The target is a DUF2917 domain-containing protein from Anaeromyxobacter, possibly a single domain of it. The binding site lies across several strands and their neighboring loops, and combines hydrophobic side chains with polar and charged ones. The binder is a nanobody, numbered sequentially along its chain rather than by an antibody scheme. Nothing here is measured: every structure and outcome is a computed prediction.

Target sequence: MTTSRTTTSEMWELPENAAQRLPAGIGIAVRVERGTVLVTQEGDLDDHVLERGDEFVLSRSGLAVAWALSEAALSIHPAVHRMAA

Starting nanobody: QVQLQESGGGLVQAGGSLRLSCAASGRTFNIKRMGWYRQAPGKERELVATILYSGFPNYADSVRGRFTIARDNAKNTVYLQMNSLNPEDTAVYYCNASRVNIYLGEVYNYWGQGTQVTVSS

The predicted pose of the binder on its target:
């Protein structure tokens, strides 16, 4: 059983060193359009460094943050969960 | 509550080298990034180099190929090797350490007091 959540994609622009909390949810995707962004998830010790063209899909349901290591633009895409027909 | 102690600044002739060090003490758990910024008189502070806990470095274009950043996580210490210095590198160099407060979605920055680097011709 999958759940579907209706949200819209978001585009963020962050100045260097800015951080912003990401929407919570497994499957939410972060794609970097410009700059360098570190994504960190609660309890996750890995550094998820994203540059232009990179995407990271949240793998944990807890708190997560996007941190602009340089001036950055990124898009946040909602989790898409569908049960296959 | 992170204290940063810088060392290695000074006066050097153009073309010379200098190595900066900065040790973090206090509550050093989860320092995600350490690095160096600099500020010349009358200018805004600018990034020089940073390095993540994983060893991933980042450099300003003006120093790429001349400066090397390194980090010793066991000592919570960051180093900046500065080669081929020119007078435009003259500035106060500030050590920075950053951690993410995941609960607030904020980056907390800690700064050293700065060390003067002067490059003469």
């Amino acid at each position: 059983m999958t759940t579907s959540r209706t949200t819209t994609s978001e585009m963020w622009e962050l100045p260097e060193n800015a951080a912003q909390r990401l929407p919570a949810g497994i499957g939410i995707a972060v794609r970097v359009e410009r700059g360098t962004v570190l994504v960190t998830q609660e309890g996750d010790l890995d550094d998820h460094v994203l540059e232009r063209g990179d995407e990271f899909v949240l793998s944990r349901s807890g708190l997560a943050v996007a941190w602009a290591l340089s001036e950055a633009a990124l898009s946040i895409h909602p989790a898409v969960h569908r049960m296959a027909a | 509550q992170v204290q940063l102690q810088e060392s290695g600044g000074g006066l050097v002739q153009a073309g010379g080298s200098l190595r900066l060090s900065c040790a973090a003490s206090g509550r050093t758990f989860n320092i995600k990034r350490m690095g160096w910024y600099r500020q010349a008189p009358g200018k805004e502070r600018e990034l020089v180099a940073t390095i993540l806990y994983s060893g991933f470095p980042n450099y300003a274009d003006s120093v790429r190929g001349r400066f090397t950043i390194a980090r010793d996580n066991a000592k919570n210490t960051v180093y900046l090797q500065m080669n081929s210095l020119n007078p435009e590198d003259t500035a106060v160099y500030y050590c920075n350490a950053s951690r993410v407060n995941i609960y607030l979605g904020e980056v907390y920055n800690y700064w050293g007091q700065g060390t003067q680097v002067t490059v003469s011709s």

At the start, the binder's CDR1 pairs Lys32 with target Asp47 and sets Arg33 against target Asn17 and Trp67. CDR2 covers target Leu38, Asp47, Val49 and Leu69, while CDR3 runs over Trp67, Val65 and Leu63 toward Arg21 and Glu42. Every substitution is in the binder, and each step is made on the best design so far.

The first step puts phenylalanine in place of Ser98 in CDR3, and the target is predicted to be bound less well than by the starting design. The serine rests against target Trp67, whereas the variant has no reliable bound structure. A large ring probably lacks room there. The serine stays.

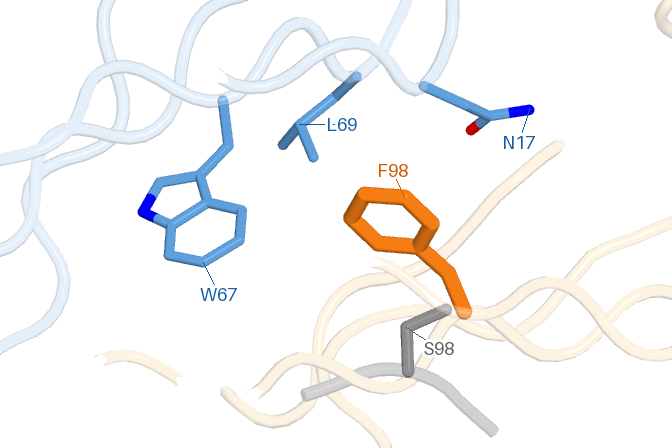
Phenylalanine in place of Ser98 near target Asn17, Trp67 and Leu69, with the old side chain gray, the new one orange and target residues blue. In every panel, a dashed line is a polar contact in that particular model; the text goes by what most predictions agree on, which may be fewer bonds.

With tyrosine in place of Phe56 in CDR2 and serine in place of Asn109 in CDR3, the binder should hold the target more avidly than the best design so far. The tyrosine keeps the ring's contact with target Val49, and its hydroxyl adds a hydrogen bond to Glu51. Ser109 grazes target Asn17, where the asparagine had no lasting contact. Either could contribute, and both are carried forward.

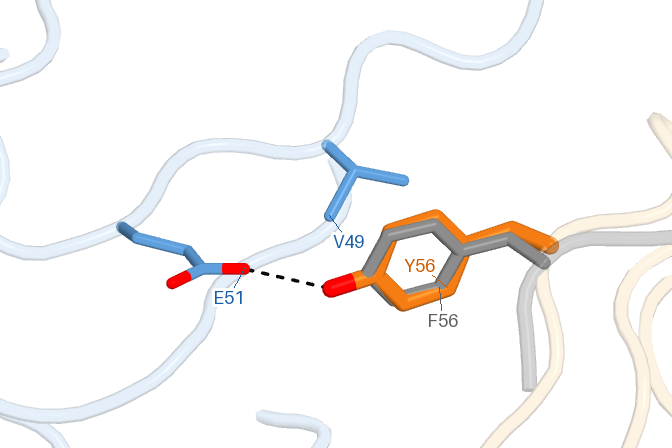
Tyrosine in place of Phe56, with target Val49 and Glu51.

Leucine in place of Val100 in CDR3 raises predicted affinity. Both side chains lie against target Val65 and Trp67, but the longer leucine plausibly fills this hydrophobic spot better. Elsewhere, binder Arg33 gains a salt bridge to target Glu16 and a hydrogen bond to the Leu69 backbone, and framework Tyr37 also bonds to Glu16. Binder Ile102 loses touch with target Val65. The leucine is kept.

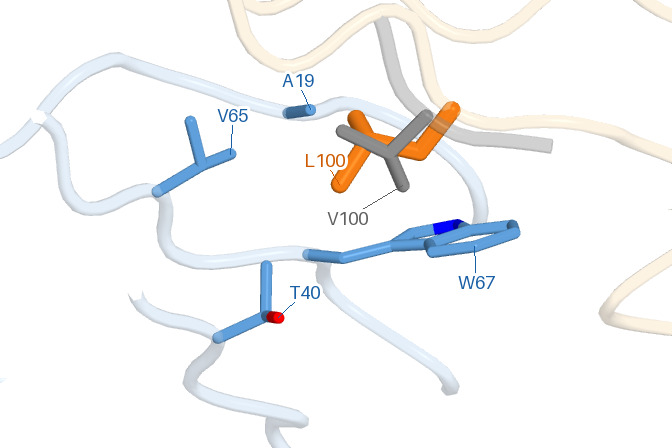
Leucine in place of Val100, with target Ala19, Thr40, Val65 and Trp67.

The next step combines leucine in place of Ile31, leucine in place of Asn58 and methionine in place of Ile102, and the target is expected to be bound far better. In CDR2, position 58 trades a hydrogen bond to the target's Leu69 backbone for packing against Thr36 and Leu69. In CDR3, the flexible methionine keeps target Gln41, Glu42 and Leu63 and also reaches Thr40 and Val65. Position 31 in CDR1 makes no lasting contact either way, and binder Tyr103 loses its hydrogen bond to target Glu42. Broader nonpolar packing is a likely explanation, though no one substitution can take the credit. This becomes the best design so far.

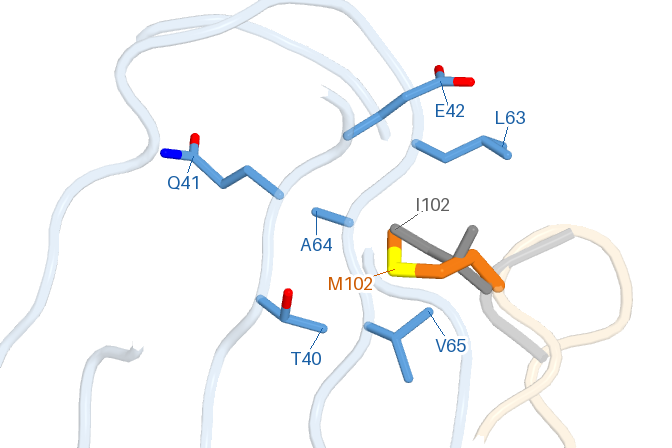
Methionine in place of Ile102, with target Thr40, Gln41, Glu42, Leu63, Ala64 and Val65.

A binder with threonine in place of Ser54 and phenylalanine in place of Leu100 should bind far less avidly. The threonine gives up the serine's light touch on target Asp47. The phenylalanine still meets target Val65 and Trp67 and adds Thr40, but binder Ser98 and Val107 both lose target Asn17. The ring may be nudging CDR3 out of position, although its effect is not separated from the threonine's. Neither is kept.

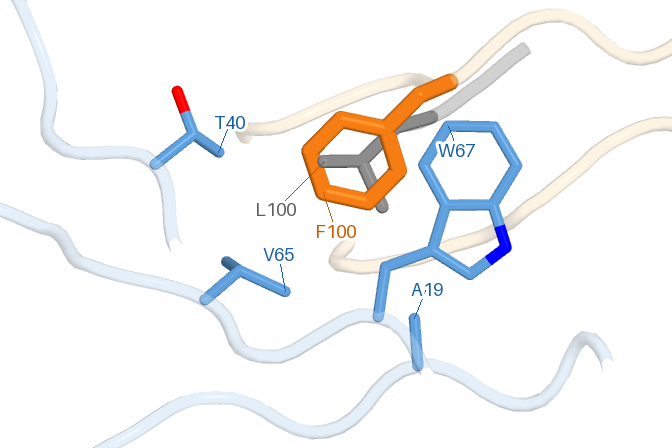
Phenylalanine in place of Leu100, with target Ala19, Thr40, Val65 and Trp67.

Aspartate in place of Lys32, alanine in place of Pro57 and leucine in place of Tyr103 together leave predicted affinity about unchanged. Position 32 loses its salt bridge to target Asp47 but stays against Trp67, and position 57 has no steady contact before or after. Leu103 loses target Leu63 while keeping the hydrogen bond to Arg21, which uses the binder's backbone. New contacts may compensate: binder Arg33 packs against target Asn17 and bonds to the Ala68 backbone, and binder Tyr56 reaches target Leu69. The best design so far stands.

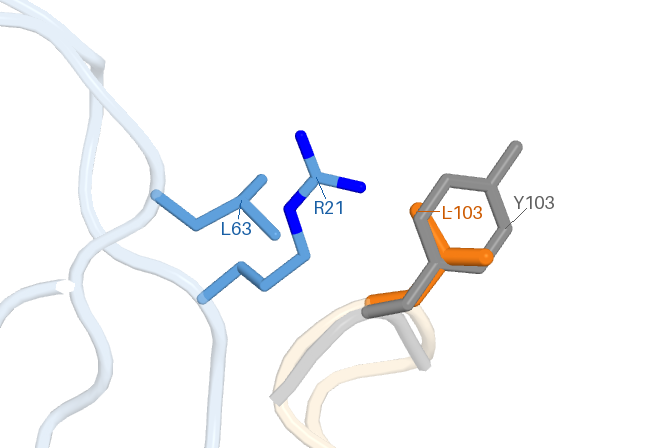
Leucine in place of Tyr103, with target Arg21 and Leu63.

With tyrosine in place of Arg33 in CDR1, the target is predicted to be bound far worse. The ring preserves packing against target Trp67 and Leu69, but the salt bridge to Glu16 and the hydrogen bonds to Asn17 and the Leu69 backbone disappear. Binder Leu52 also shifts from target Leu69 to Asp47, and binder Leu47 and Tyr56 lose target Glu16 and Glu51, respectively. This lone substitution suggests that arginine's charged, hydrogen-bonding tip matters beyond its bulk. Arg33 stays.

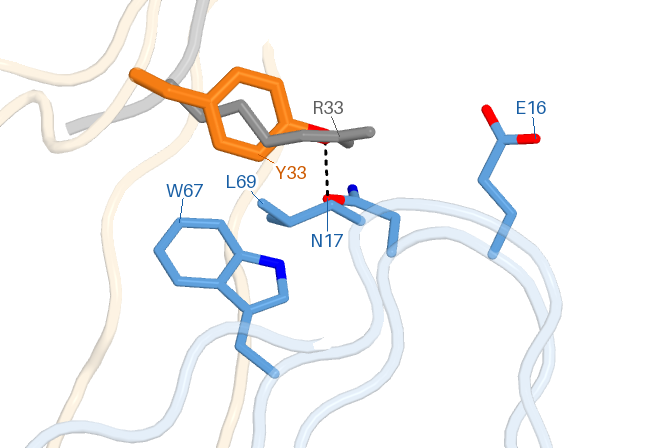
Tyrosine in place of Arg33, with target Glu16, Asn17, Trp67 and Leu69.

Given proline in place of Leu58 and arginine in place of Leu100, the binder should be far less avid. The leucines cover target Thr36 and Leu69, and Val65 and Trp67, respectively; without them, no dependable complex emerges. Proline could distort the backbone, and arginine would bring a charge onto a hydrophobic patch. Both are dropped.

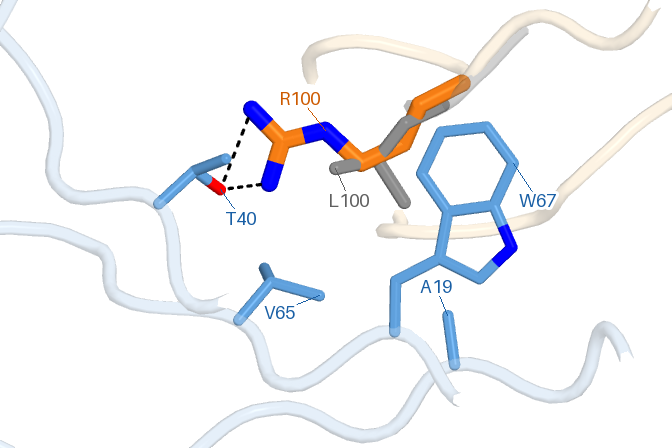
Arginine in place of Leu100, with target Ala19, Thr40, Val65 and Trp67.

Valine in place of Leu100, isoleucine in place of Met102 and threonine in place of Ser109 lower predicted affinity. The valine keeps target Trp67 but falls short of Val65. The isoleucine touches the same residues as the methionine, and the threonine retains the hydrogen bond that Ser109 now makes to target Asn17. The visible loss is thus at position 100, in line with the earlier gain from leucine alone. None is kept.

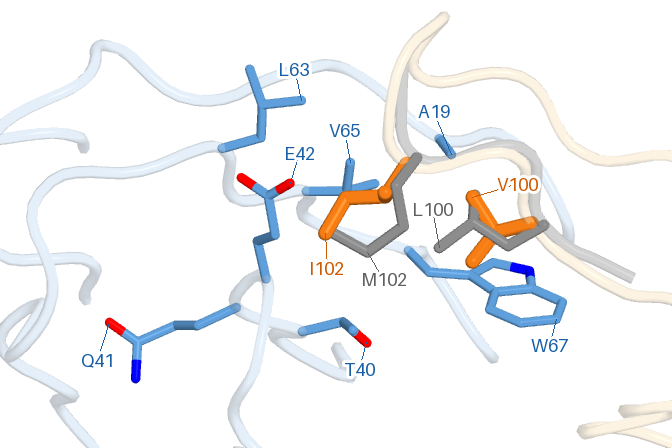
Isoleucine in place of Met102 and valine in place of Leu100, with target Ala19, Thr40, Gln41, Glu42, Leu63, Val65 and Trp67.

After a step with phenylalanine in place of Leu52, leucine in place of Tyr103 and aspartate in place of Gly105, the target is expected to be bound far worse. The model cannot place this variant with confidence. Leu52 ordinarily sits against target Leu38 and Leu69, and Gly105 skims target Ala19, Gln20, Arg21 and Val65. Since Leu103 was tolerated in another combination, crowding at 52 or 105 is the likelier cause. The set is discarded.

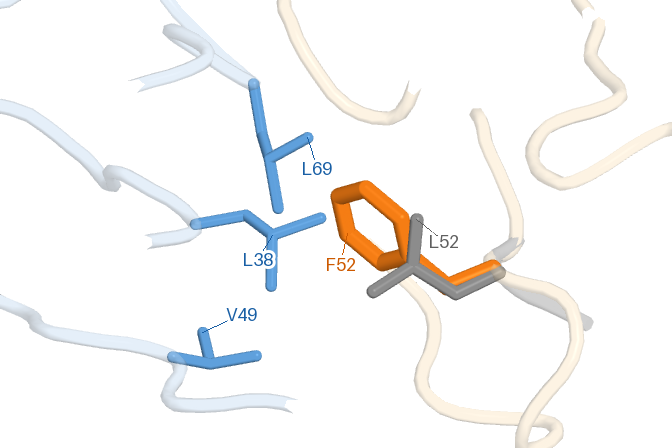
Phenylalanine in place of Leu52, laid onto the earlier design's pose, with target Leu38, Val49 and Leu69.

The binder with methionine in place of Tyr56 and arginine in place of Leu58 should bind less avidly. Methionine keeps target Val49 but cannot replace the hydrogen bond to Glu51. Arginine stays against target Thr36 and bonds to it, but abandons Leu69. Binder Arg33, Tyr37 and Leu47 also lose contacts with target Glu16, so the cost may extend beyond CDR2. Neither substitution goes forward.

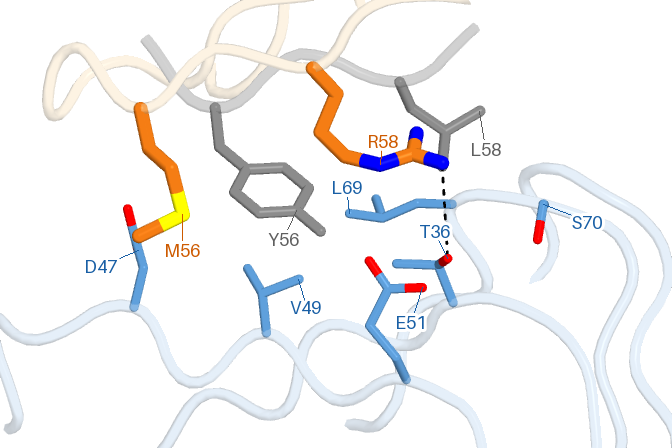
Arginine in place of Leu58 and methionine in place of Tyr56, with target Thr36, Asp47, Val49, Glu51, Leu69 and Ser70.

Asparagine in place of Leu100 sharply lowers predicted affinity, leaving no trustworthy bound structure. Asparagine is close to leucine in size, so polarity is the probable problem: target Val65 and Trp67 offer a largely nonpolar surface that suits an amide poorly. The leucine remains.

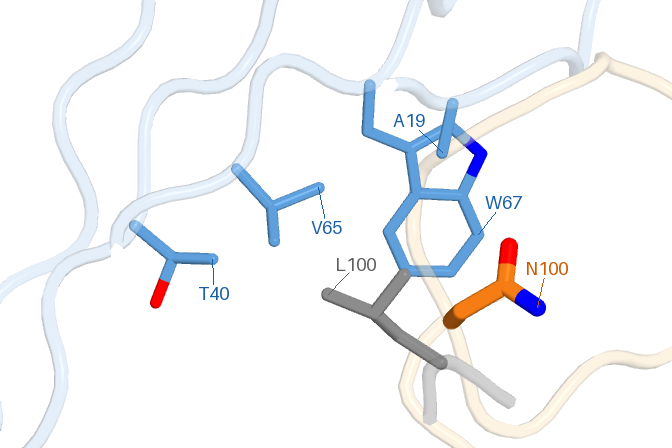
Asparagine in place of Leu100, laid onto the earlier design's pose, with target Ala19, Thr40, Val65 and Trp67.

With phenylalanine in place of Tyr56, asparagine in place of Tyr103 and phenylalanine in place of Ser109, the target is predicted to be bound worse. Phe56 keeps target Val49 without bonding to Glu51, Asn103 keeps its backbone bond to Arg21 but loses Leu63, and Phe109 packs against Asn17 instead of bonding to it. Binder Tyr37 moves from target Glu16 to Asn17, Arg33 loses its salt bridge, and Ser98 loses its hydrogen bond to Asn17. Disruption of this polar cluster may explain the decline. Nothing is carried forward.

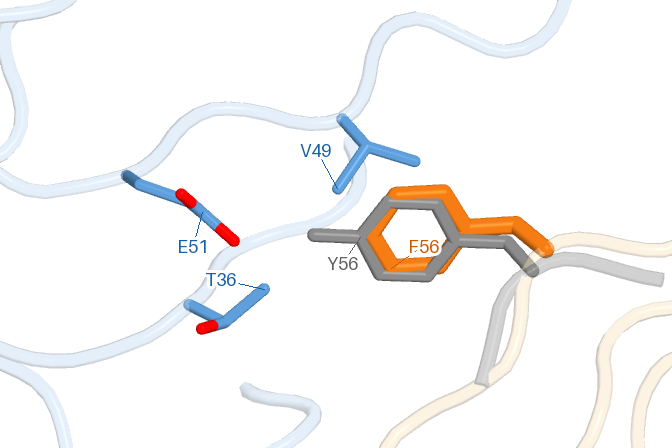
Phenylalanine in place of Tyr56, with target Thr36, Val49 and Glu51.

A binder carrying valine in place of Ser98, glycine in place of Leu104 and glutamate in place of Gly105 should bind far less avidly. No convincing complex is found. Valine lacks the hydroxyl that serine offers target Asn17, glycine removes a side chain that brushes target Arg21, and glutamate adds bulk and charge where CDR3 passes close to the target. Any of these could be responsible, and all are dropped.

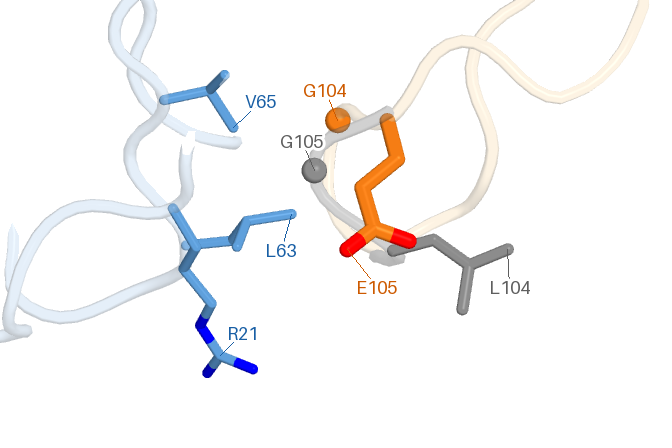
Glutamate in place of Gly105 and glycine in place of Leu104, with target Arg21, Leu63 and Val65.

Glycine in place of Tyr56, isoleucine in place of Leu58 and serine in place of Asn96 keep computed affinity about the same. Isoleucine covers target Thr36 and Leu69 as leucine does, and position 96 loses only a faint contact with Asn17. Glycine forfeits both target Val49 and Glu51, and the contacts do not explain why this costs so little. Tyr56 appears dispensable in this combination, so its hydrogen bond alone is a doubtful explanation for earlier outcomes. The best design so far is unchanged.

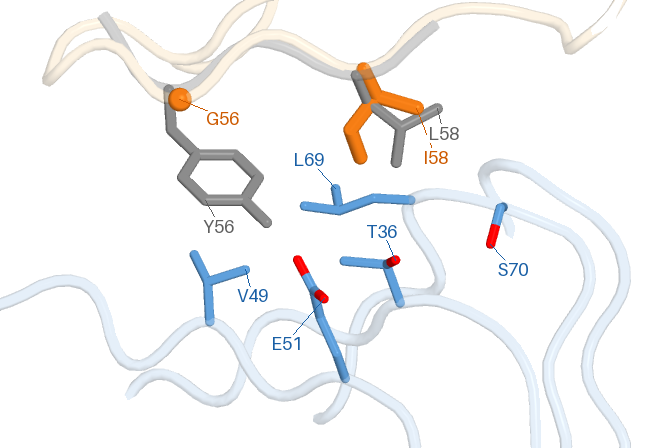
Isoleucine in place of Leu58 and glycine in place of Tyr56, with target Thr36, Val49, Glu51, Leu69 and Ser70.

With glycine in place of Ser54 in CDR2, the target is expected to be bound about as well as before. The serine, hydrogen-bonded to target Asp47 in the starting design, only grazes it by now, so there is probably little to lose when glycine lets go. The serine is retained.

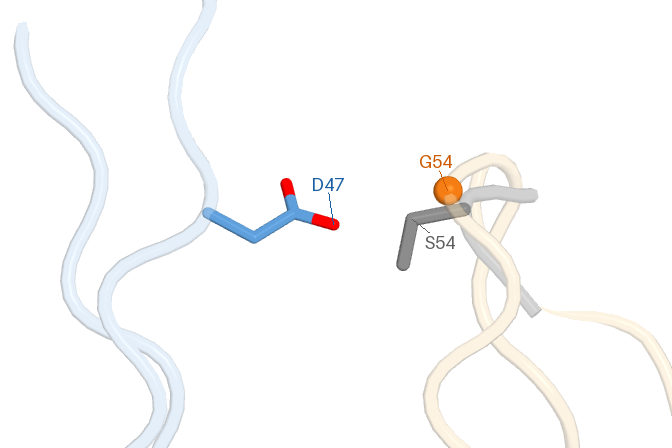
Glycine in place of Ser54, with target Asp47.

With serine in place of Phe29 and alanine in place of Gly105, the binder should be far less avid. Its position on the target becomes uncertain. Phe29 has no steady target contact but may support the shape of CDR1. At 105, even a methyl group might crowd the target or disfavor a turn that glycine permits. The two effects cannot be separated, and neither substitution is kept.

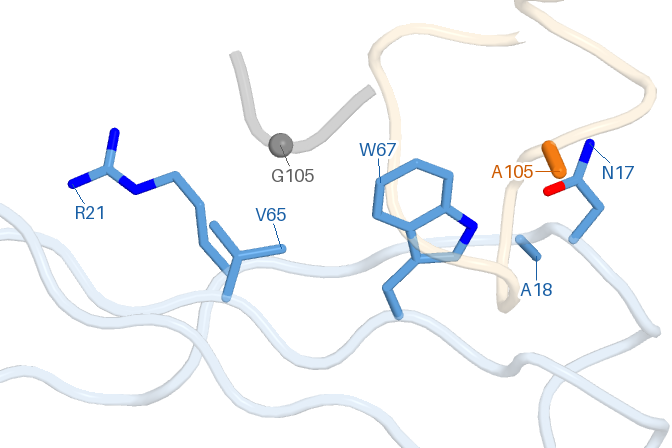
Alanine in place of Gly105, laid onto the earlier design's pose, with target Asn17, Ala18, Arg21, Val65 and Trp67.

The best design overall comes from the fourth step and differs from the start by Leu31, Tyr56, Leu58, Leu100, Met102 and Ser109. It is predicted to bind far better than the starting nanobody, with a confidently modelled interface.

Final nanobody: QVQLQESGGGLVQAGGSLRLSCAASGRTFNLKRMGWYRQAPGKERELVATILYSGYPLYADSVRGRFTIARDNAKNTVYLQMNSLNPEDTAVYYCNASRLNMYLGEVYSYWGQGTQVTVSS

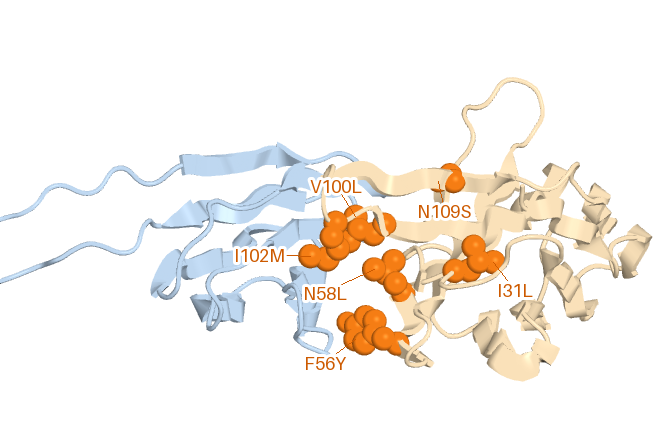
The whole final complex, with the target pale blue, the binder pale orange and the side chains that differ from the start as orange spheres.

The predictions favor a binder that covers the target's hydrophobic patches with well-fitted aliphatic side chains and meets the polar edge beside them. The clearest preferences are leucine at binder position 100, against target Val65 and Trp67, and arginine at 33, linking target Glu16, Asn17 and the Leu69 backbone. Around these, the favored design has Leu52 and leucine or isoleucine at 58 over target Leu69, Met102 between target Thr40 and Leu63, and small hydroxyl side chains at 98 and 109 beside target Asn17. Positions 32, 54, 56 and 103 accept change in at least some settings.

The predictions argue against a shorter or polar side chain at 100, tyrosine at 33 and a bulky ring at 98. With less certainty, because they appear only in combinations, they also disfavor phenylalanine at 52 or 100, arginine at 58 or 100, proline at 58, and replacing Gly105.